# Fitting a minibinder to a bacterial HTH-like domain

The target is a bacterial protein containing an HTH-like (helix-turn-helix-like) domain. Its site combines a helical face, where Leu28, Leu67 and Tyr70 lie near Lys44, Lys63 and Lys66, with a loop running from Val71 to Lys74.

Target sequence: MTINELGTALGNLYHNAQEGEAVAMIHLFGIKYAKEIKEGRYNKKEIAKAAKMPESYGTEISKGVKLAQYVTVKEKIR

The starting binder has 67 residues and three helices: SNKKLSFPPSLSRNQVVELMKRIDASGLIPEIDDDEVENASPETKARYEAMNEAWASITEEFVKENQ

In silico complex, binder last:
Amino acid sequence: MTINELGTALGNLYHNAQEGEAVAMIHLFGIKYAKEIKEGRYNKKEIAKAAKMPESYGTEISKGVKLAQYVTVKEKIR
Amino acid sequence: SNKKLSFPPSLSRNQVVELMKRIDASGLIPEIDDDEVENASPETKARYEAMNEAWASITEEFVKENQ
């Protein structure tokens, strides 16, 4: 996946989140796309920028990417 | 412990939300990315390893509650 495709996926999850769950959707994104992020060697801050989010959300992506070592996500997220 | 956990469990959206609440409550957040660990100071490596152990333990406990 390209960085723009990752940014679009992140933006969709974040903006479609239920109230109070928007940041958790960033974590879910990190779990779901951890392999693509690692293989592409993408900077998480640049992914946040591609999603039109503050670069500080790169930390939240990293939390999800780290958790992908232990868990997967079973929901099909458009 | 036993060896019944052979594959990473798949979490629902709601389970991801709940797990992350527990992770955030630990107060341990990544200071560095995984690829920066080799070059980190011994003190930063120790905190990174402590964080990994805490996150792994929290996650393992959470997963057992759903098995």
């Amino acid at each position: 996946m390209t960085i723009n495709e990752l940014g679009t996926a992140l933006g969709n999850l974040y903006h479609n989140a239920q109230e109070g769950e928007a940041v958790a959707m960033i974590h879910l994104f990190g779990i779901k796309y951890a392999k693509e992020i690692k293989e592409g060697r993408y900077n998480k801050k640049e992914i946040a920028k591609a999603a039109k989010m503050p670069e500080s959300y790169g930390t939240e992506i990293s939390k999800g990417v780290k958790l992908a070592q232990y868990v997967t996500v079973k929901e099909k997220i458009r | 412990s036993n060896k019944k956990l052979s594959f990473p469990p798949s979490l629902s959206r709601n389970q991801v939300v709940e797990l992350m609440k527990r992770i955030d409550a630990s107060g341990l957040i990544p200071e560095i990315d995984d690829d920066e660990v080799e070059n980190a100071s011994p003190e930063t490596k120790a905190r990174y390893e402590a964080m990994n152990e805490a996150w792994a333990s929290i996650t393992e406990e959470f997963v057992k509650e759903n098995q």

All structures and binding outcomes here are computed, not measured. Each design edits the template, meaning the best binder so far.

## The binder's opening loop and first helix

Is p.Pro9Ala/p.Ser12Thr/p.Arg13Ala likely to be harmful to binding?

Result: No, likely beneficial, and this becomes the template. In the binder's loop, Ala9 gives up proline's contact with target Val71 but forms backbone hydrogen bonds with both Tyr70 and Thr72, plausibly helped by the backbone NH that proline lacks. Thr12 stays peripheral. On the first helix, Ala13 keeps target Leu28 while losing Met25 and Glu75. The credit cannot be divided among the edits.

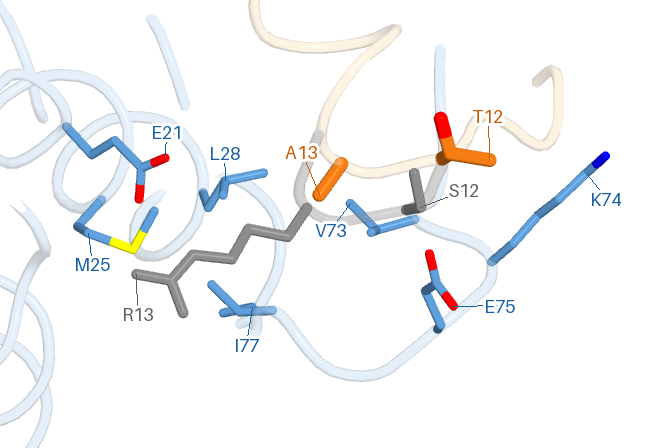
p.Arg13Ala and p.Ser12Thr near target Met25, Leu28, Lys74 and Glu75, with old side chains gray, new ones orange and target residues blue. In every panel, a dashed line is a polar contact in that particular model; only those that persist from model to model count as bonds in the text.

What is the expected binding outcome of p.Leu11Ser/p.Met20Trp?

Result: Probably greatly diminished binding. Leu11 rests against target Val71 and pairs its backbone with Thr72 and Lys74; serine loses all of this. Trp20 keeps methionine's neighbors, target His27, Lys63 and Leu67, and adds a hydrogen bond to His27, but the binder shifts position. The lost anchor, the bulky ring or both may be responsible.

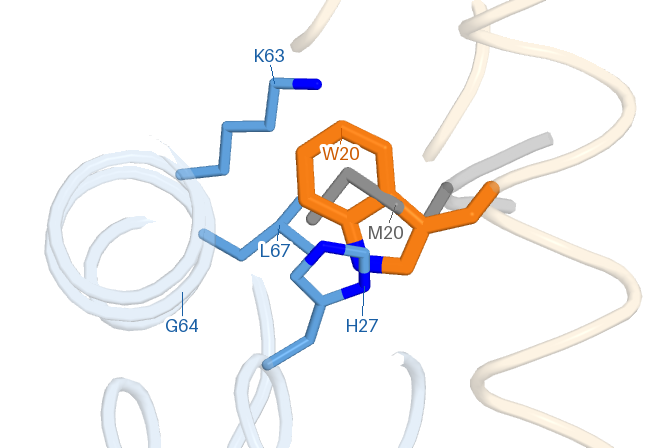
p.Met20Trp beside target His27, Lys63 and Leu67.

Is p.Ser10Asn a predicted upgrade?

Result: No, more of a sidegrade, so the template stands. This loop residue still lies against target Lys74 and gains a hydrogen bond to Thr72. Binder Asp35 meanwhile loses its salt bridge to target Arg41, perhaps offsetting the gain.

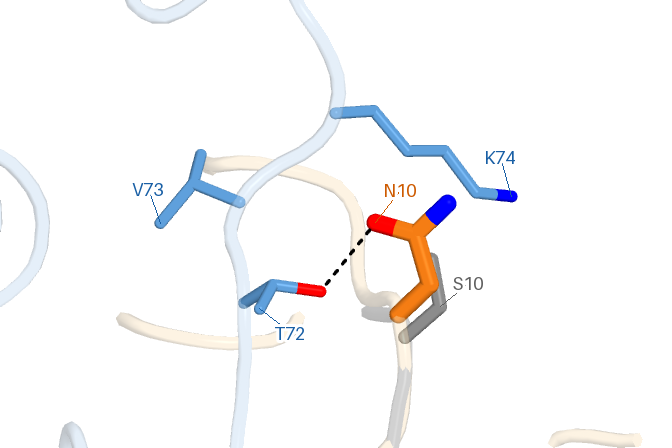
p.Ser10Asn beside target Thr72, Val73 and Lys74.

Is p.Ser10Leu/p.Ile23Val/p.Asp24Tyr likely to be harmful to binding?

Result: Yes, likely harmful. Leu10 spreads across target Thr72, Val73 and Lys74, while the shorter Val23 loses a faint contact with Leu67. Tyr24 trades a salt bridge with target Lys63 for hydrogen bonds to His27, Glu60 and Lys63. Binder Met20 and Ile29 also come away from Lys63, so a poorer fit around that lysine may outweigh the additions.

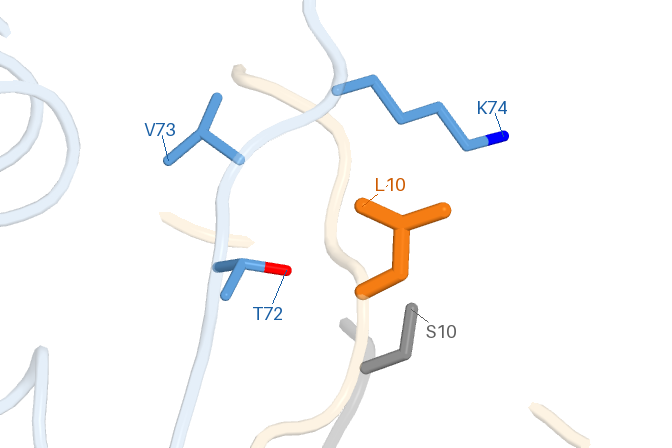
p.Ser10Leu beside target Thr72, Val73 and Lys74.

What is the expected binding outcome of p.Pro8Tyr?

Result: Probably diminished binding. Pro8 nestles against target Val71 and Thr72, whereas tyrosine meets Gln69 instead. Binder Asn52 and Trp55 also lose their hold on target Tyr70. The compact, rigid proline seems better suited to seating this loop.

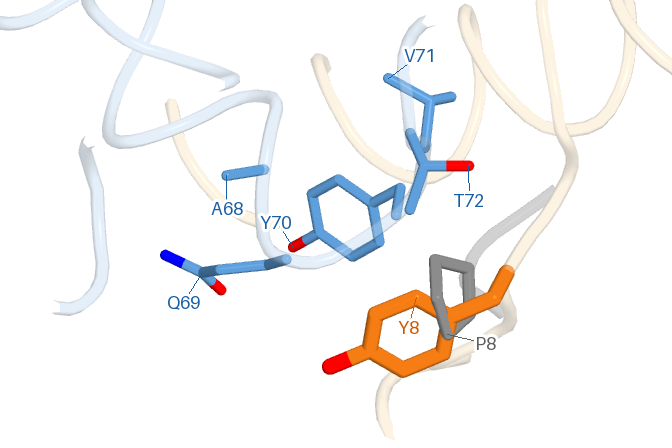
p.Pro8Tyr near target Gln69, Tyr70, Val71 and Thr72.

## Around target Lys63, Lys66 and Tyr70

Is p.Met51Ile a predicted upgrade?

Result: Yes, an upgrade, and the new template. On the third helix, methionine leans on target Lys66, which isoleucine only grazes. Elsewhere, binder Asp33 and Asp34 gain contacts with target Lys44 and Asp33 bonds to Ser62, although Pro30 loses contacts and Asp34 leaves Lys38. The benefit may be indirect, through a resettling of this acidic stretch.

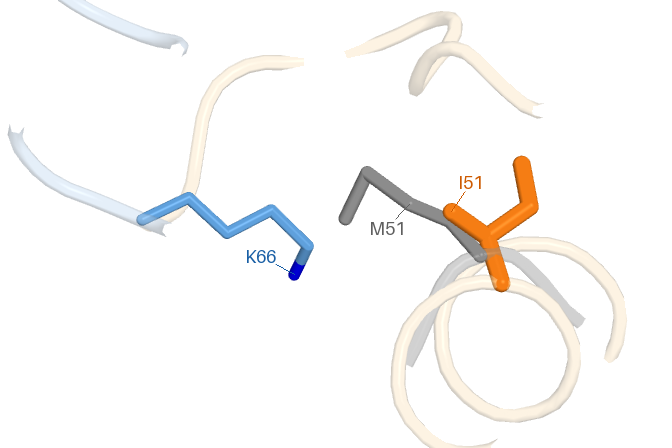
p.Met51Ile beside target Lys66.

Is p.Phe7Glu/p.Ile29Thr likely to be harmful to binding?

Result: Yes, likely harmful. Phe7 lies against target Tyr70 and Ile29 against Lys63, and both loop contacts fade with the polar replacements. Binder Trp55 also loses Tyr70. An aromatic ring and a lysine's hydrocarbon stem both offer greasy surface, which the original residues probably cover better.

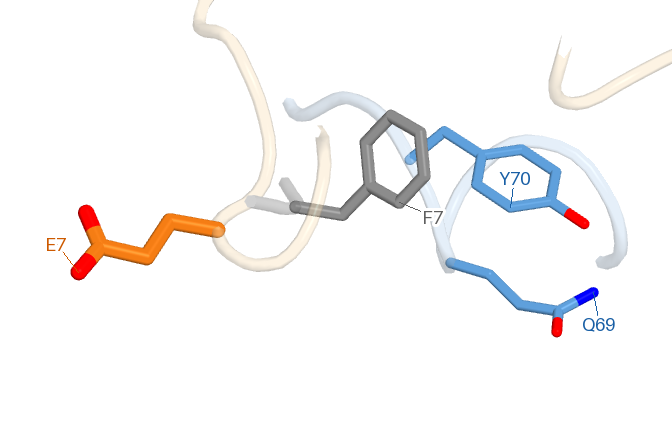
p.Phe7Glu near target Gln69 and Tyr70.

What is the expected binding outcome of p.Ala9Phe/p.Leu11Ser?

Result: Probably diminished binding. Both positions keep their backbone hydrogen bonds to the target, but Phe9 adds no packing and Ser11 loses target Val71. Binder Ile29 also slips off target Lys63. Both designs containing Ser11 suggest that leucine's side chain matters, though neither isolates it.

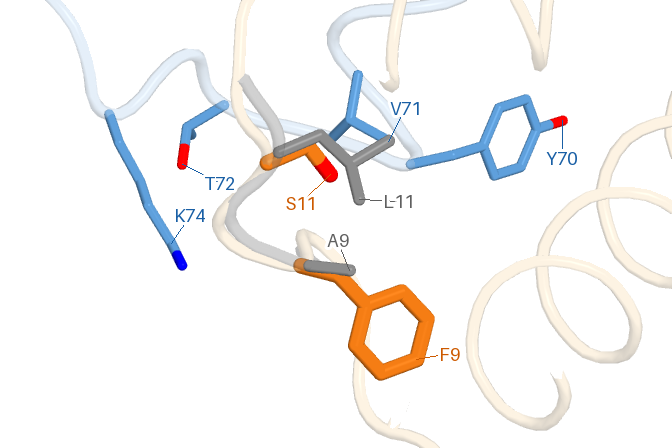
p.Leu11Ser and p.Ala9Phe along target Tyr70, Val71, Thr72 and Lys74.

Is p.Asp24Glu/p.Ala46Lys/p.Ala56Val a predicted upgrade?

Result: Yes, an upgrade, and all three edits join the template. Glu24 preserves the salt bridge to target Lys63, despite approaching the like-charged Glu60. On the third helix, position 46 stays clear of the target, and Val56 meets target Tyr70 as alanine does. Valine may cover that ring better, but the contacts offer no clear explanation.

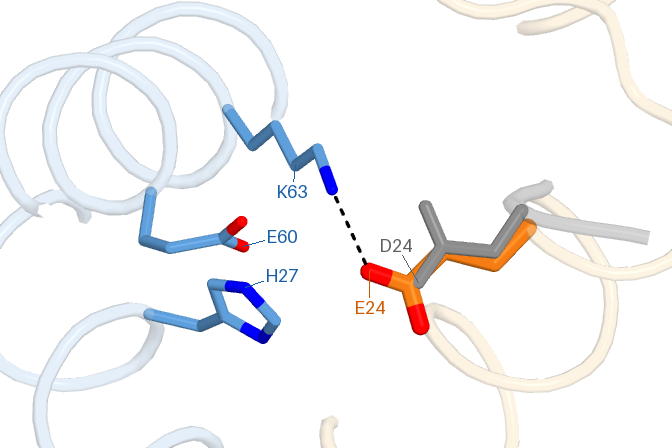
p.Asp24Glu among target His27, Glu60 and Lys63.

Is p.Thr59Ile likely to be harmful to binding?

Result: No, likely neutral, and it is not kept. Isoleucine retains this third-helix position's contact with target Tyr70 and reaches Leu67, while binder Trp55 loses target Lys63. The changes may roughly cancel.

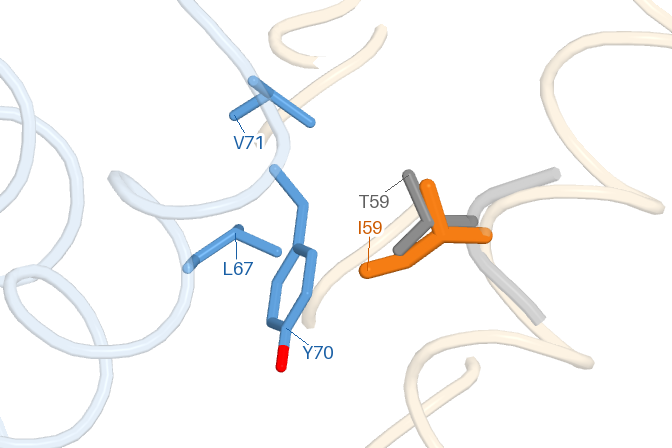
p.Thr59Ile beside target Leu67, Tyr70 and Val71.

## Target Leu67 and the neighboring lysines

What is the expected binding outcome of p.Leu19Lys/p.Ile23Leu/p.Asp33Glu?

Result: Probably greatly diminished binding. Lys19 abandons leucine's contact with target Leu67, and position 23 still only brushes that residue. The longer Glu33 keeps its hydrogen bond to target Ser62 but loses the salt bridge to Lys44. Placing a charge by a hydrophobic patch and breaking an ion pair could both be costly.

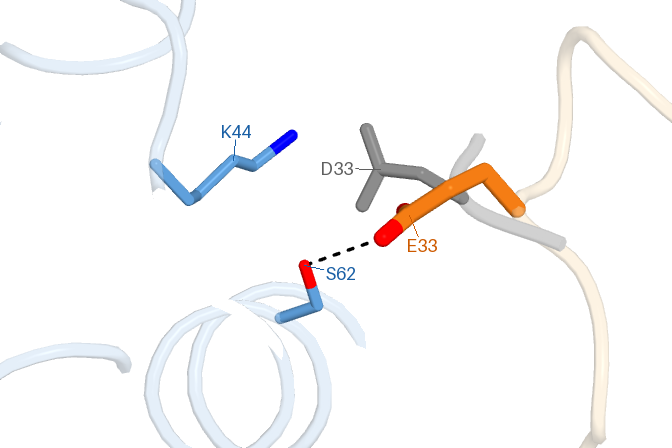
p.Asp33Glu near target Lys44 and Ser62.

Is p.Phe7Ile/p.Ala9Asp/p.Trp55Asp a predicted upgrade?

Result: No, a large downgrade. Trp55 spans target Lys63, Lys66, Leu67 and Tyr70, a surface that the small, charged aspartate hardly reaches. Ile7 loses Tyr70, while Asp9 keeps its backbone bonds. The binder moves, pulling its Leu19 and Met20 off target Leu67. Losing tryptophan is the leading suspect, though it is not tested alone.

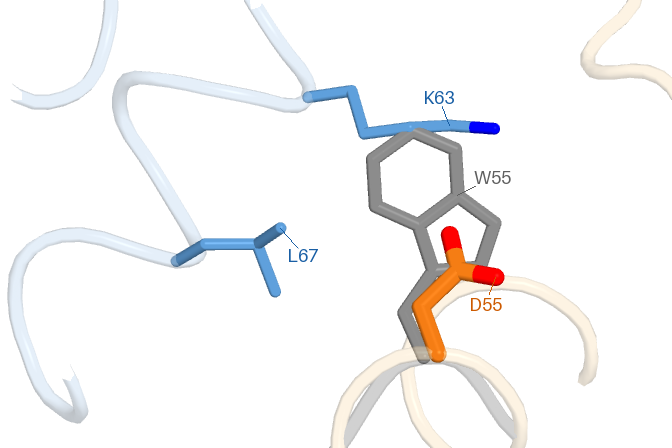
p.Trp55Asp near target Lys63 and Leu67, with the old binder laid onto the new pose.

Is p.Phe7Arg/p.Asp35Glu/p.Asn52Met likely to be harmful to binding?

Result: Yes, likely very harmful. Arg7 loses target Tyr70, while Glu35 on the second helix preserves the salt bridge to Lys44. Met52 touches target Lys66 and Tyr70 but cannot reproduce asparagine's hydrogen bond to Lys66, and binder Tyr48 loses its own bond to that lysine. Removing both ring cover and polar partners plausibly explains the drop.

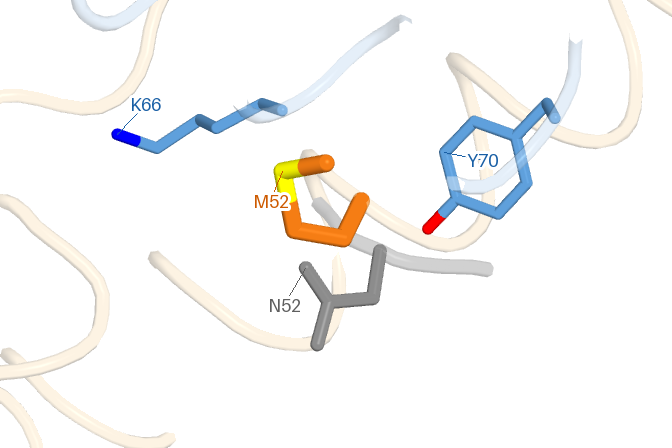
p.Asn52Met beside target Lys66 and Tyr70.

## The binder's loops and third helix

What is the expected binding outcome of p.Ser10Asn/p.Asn52Ser?

Result: Probably improved binding, making this the template. Where Ser10 now only skims the target loop, Asn10 lies against Lys74 and hydrogen-bonds to its backbone and to Thr72. The smaller Ser52 keeps the bond to target Lys66. Since Asn10 alone is neutral on an earlier template, the gain may depend on Ser52 or on the intervening edits.

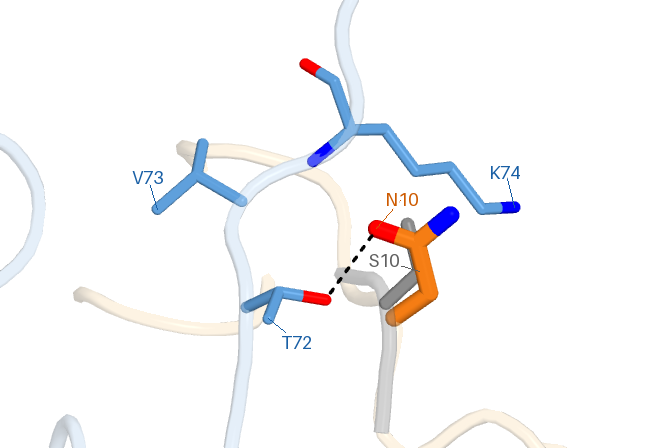
p.Ser10Asn beside target Thr72, Val73 and Lys74.

Is p.Thr59Ile a predicted upgrade on this template?

Result: No, more of a sidegrade, and threonine stays. Isoleucine firms up faint contacts with target Leu67 and Tyr70, but binder Asn10 loses its bond to the backbone of target Lys74. Again, extra packing brings no clear benefit.

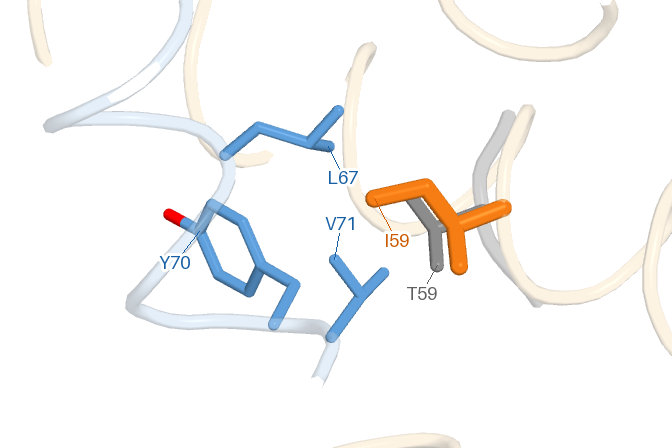
p.Thr59Ile beside target Leu67, Tyr70 and Val71.

Is p.Ser6Ala/p.Ile29Thr/p.Lys45Arg likely to be harmful to binding?

Result: Yes, likely harmful, so the template stands. Positions 6 and 45 have no lasting contact with the target before or after, and Thr29 still meets target Lys63. The contacts do not explain the loss, although both designs containing Thr29 fare worse.

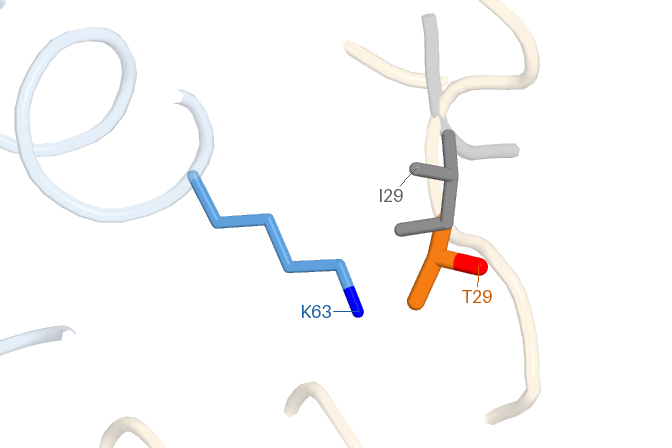
p.Ile29Thr beside target Lys63.

## The whole interface

The best design carries p.Pro9Ala/p.Ser10Asn/p.Ser12Thr/p.Arg13Ala/p.Asp24Glu/p.Ala46Lys/p.Met51Ile/p.Asn52Ser/p.Ala56Val. It is predicted to bind far better than the starting binder, with a confidently modelled interface.

Final sequence: SNKKLSFPANLTANQVVELMKRIEASGLIPEIDDDEVENASPETKKRYEAISEAWVSITEEFVKENQ

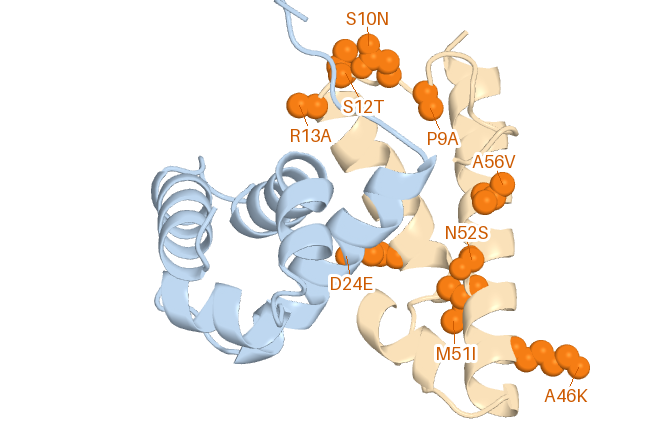
The final complex, with the target pale blue, the binder pale orange and side chains that differ from the start as orange spheres.

What does this target want? The predictions favor a binder loop whose backbone pairs with target Thr72 and Lys74, with proline at 8, alanine at 9, asparagine at 10 and leucine at 11. They also favor hydrophobic cover: binder Val16 on target Leu28 and Ile31, Leu19 and Met20 on Leu67, and Trp55 and Val56 on Tyr70.

The target's lysines suit a mixture of partners. Binder Glu24 and Ile29 supply charge and packing for Lys63, Asp33 through Asp35 pair with Lys44, and Tyr48 and a small polar residue at 52 hydrogen-bond to Lys66. Nearby, isoleucine is preferred to methionine at binder position 51.

The predictions argue against tyrosine at binder position 8 and, less directly because those edits come in groups, against replacing Phe7, putting polar or charged residues at 11, 19, 29 or 55, or removing the acid at 24. Extra contacts alone, as with Ile59, are not enough to improve predicted binding.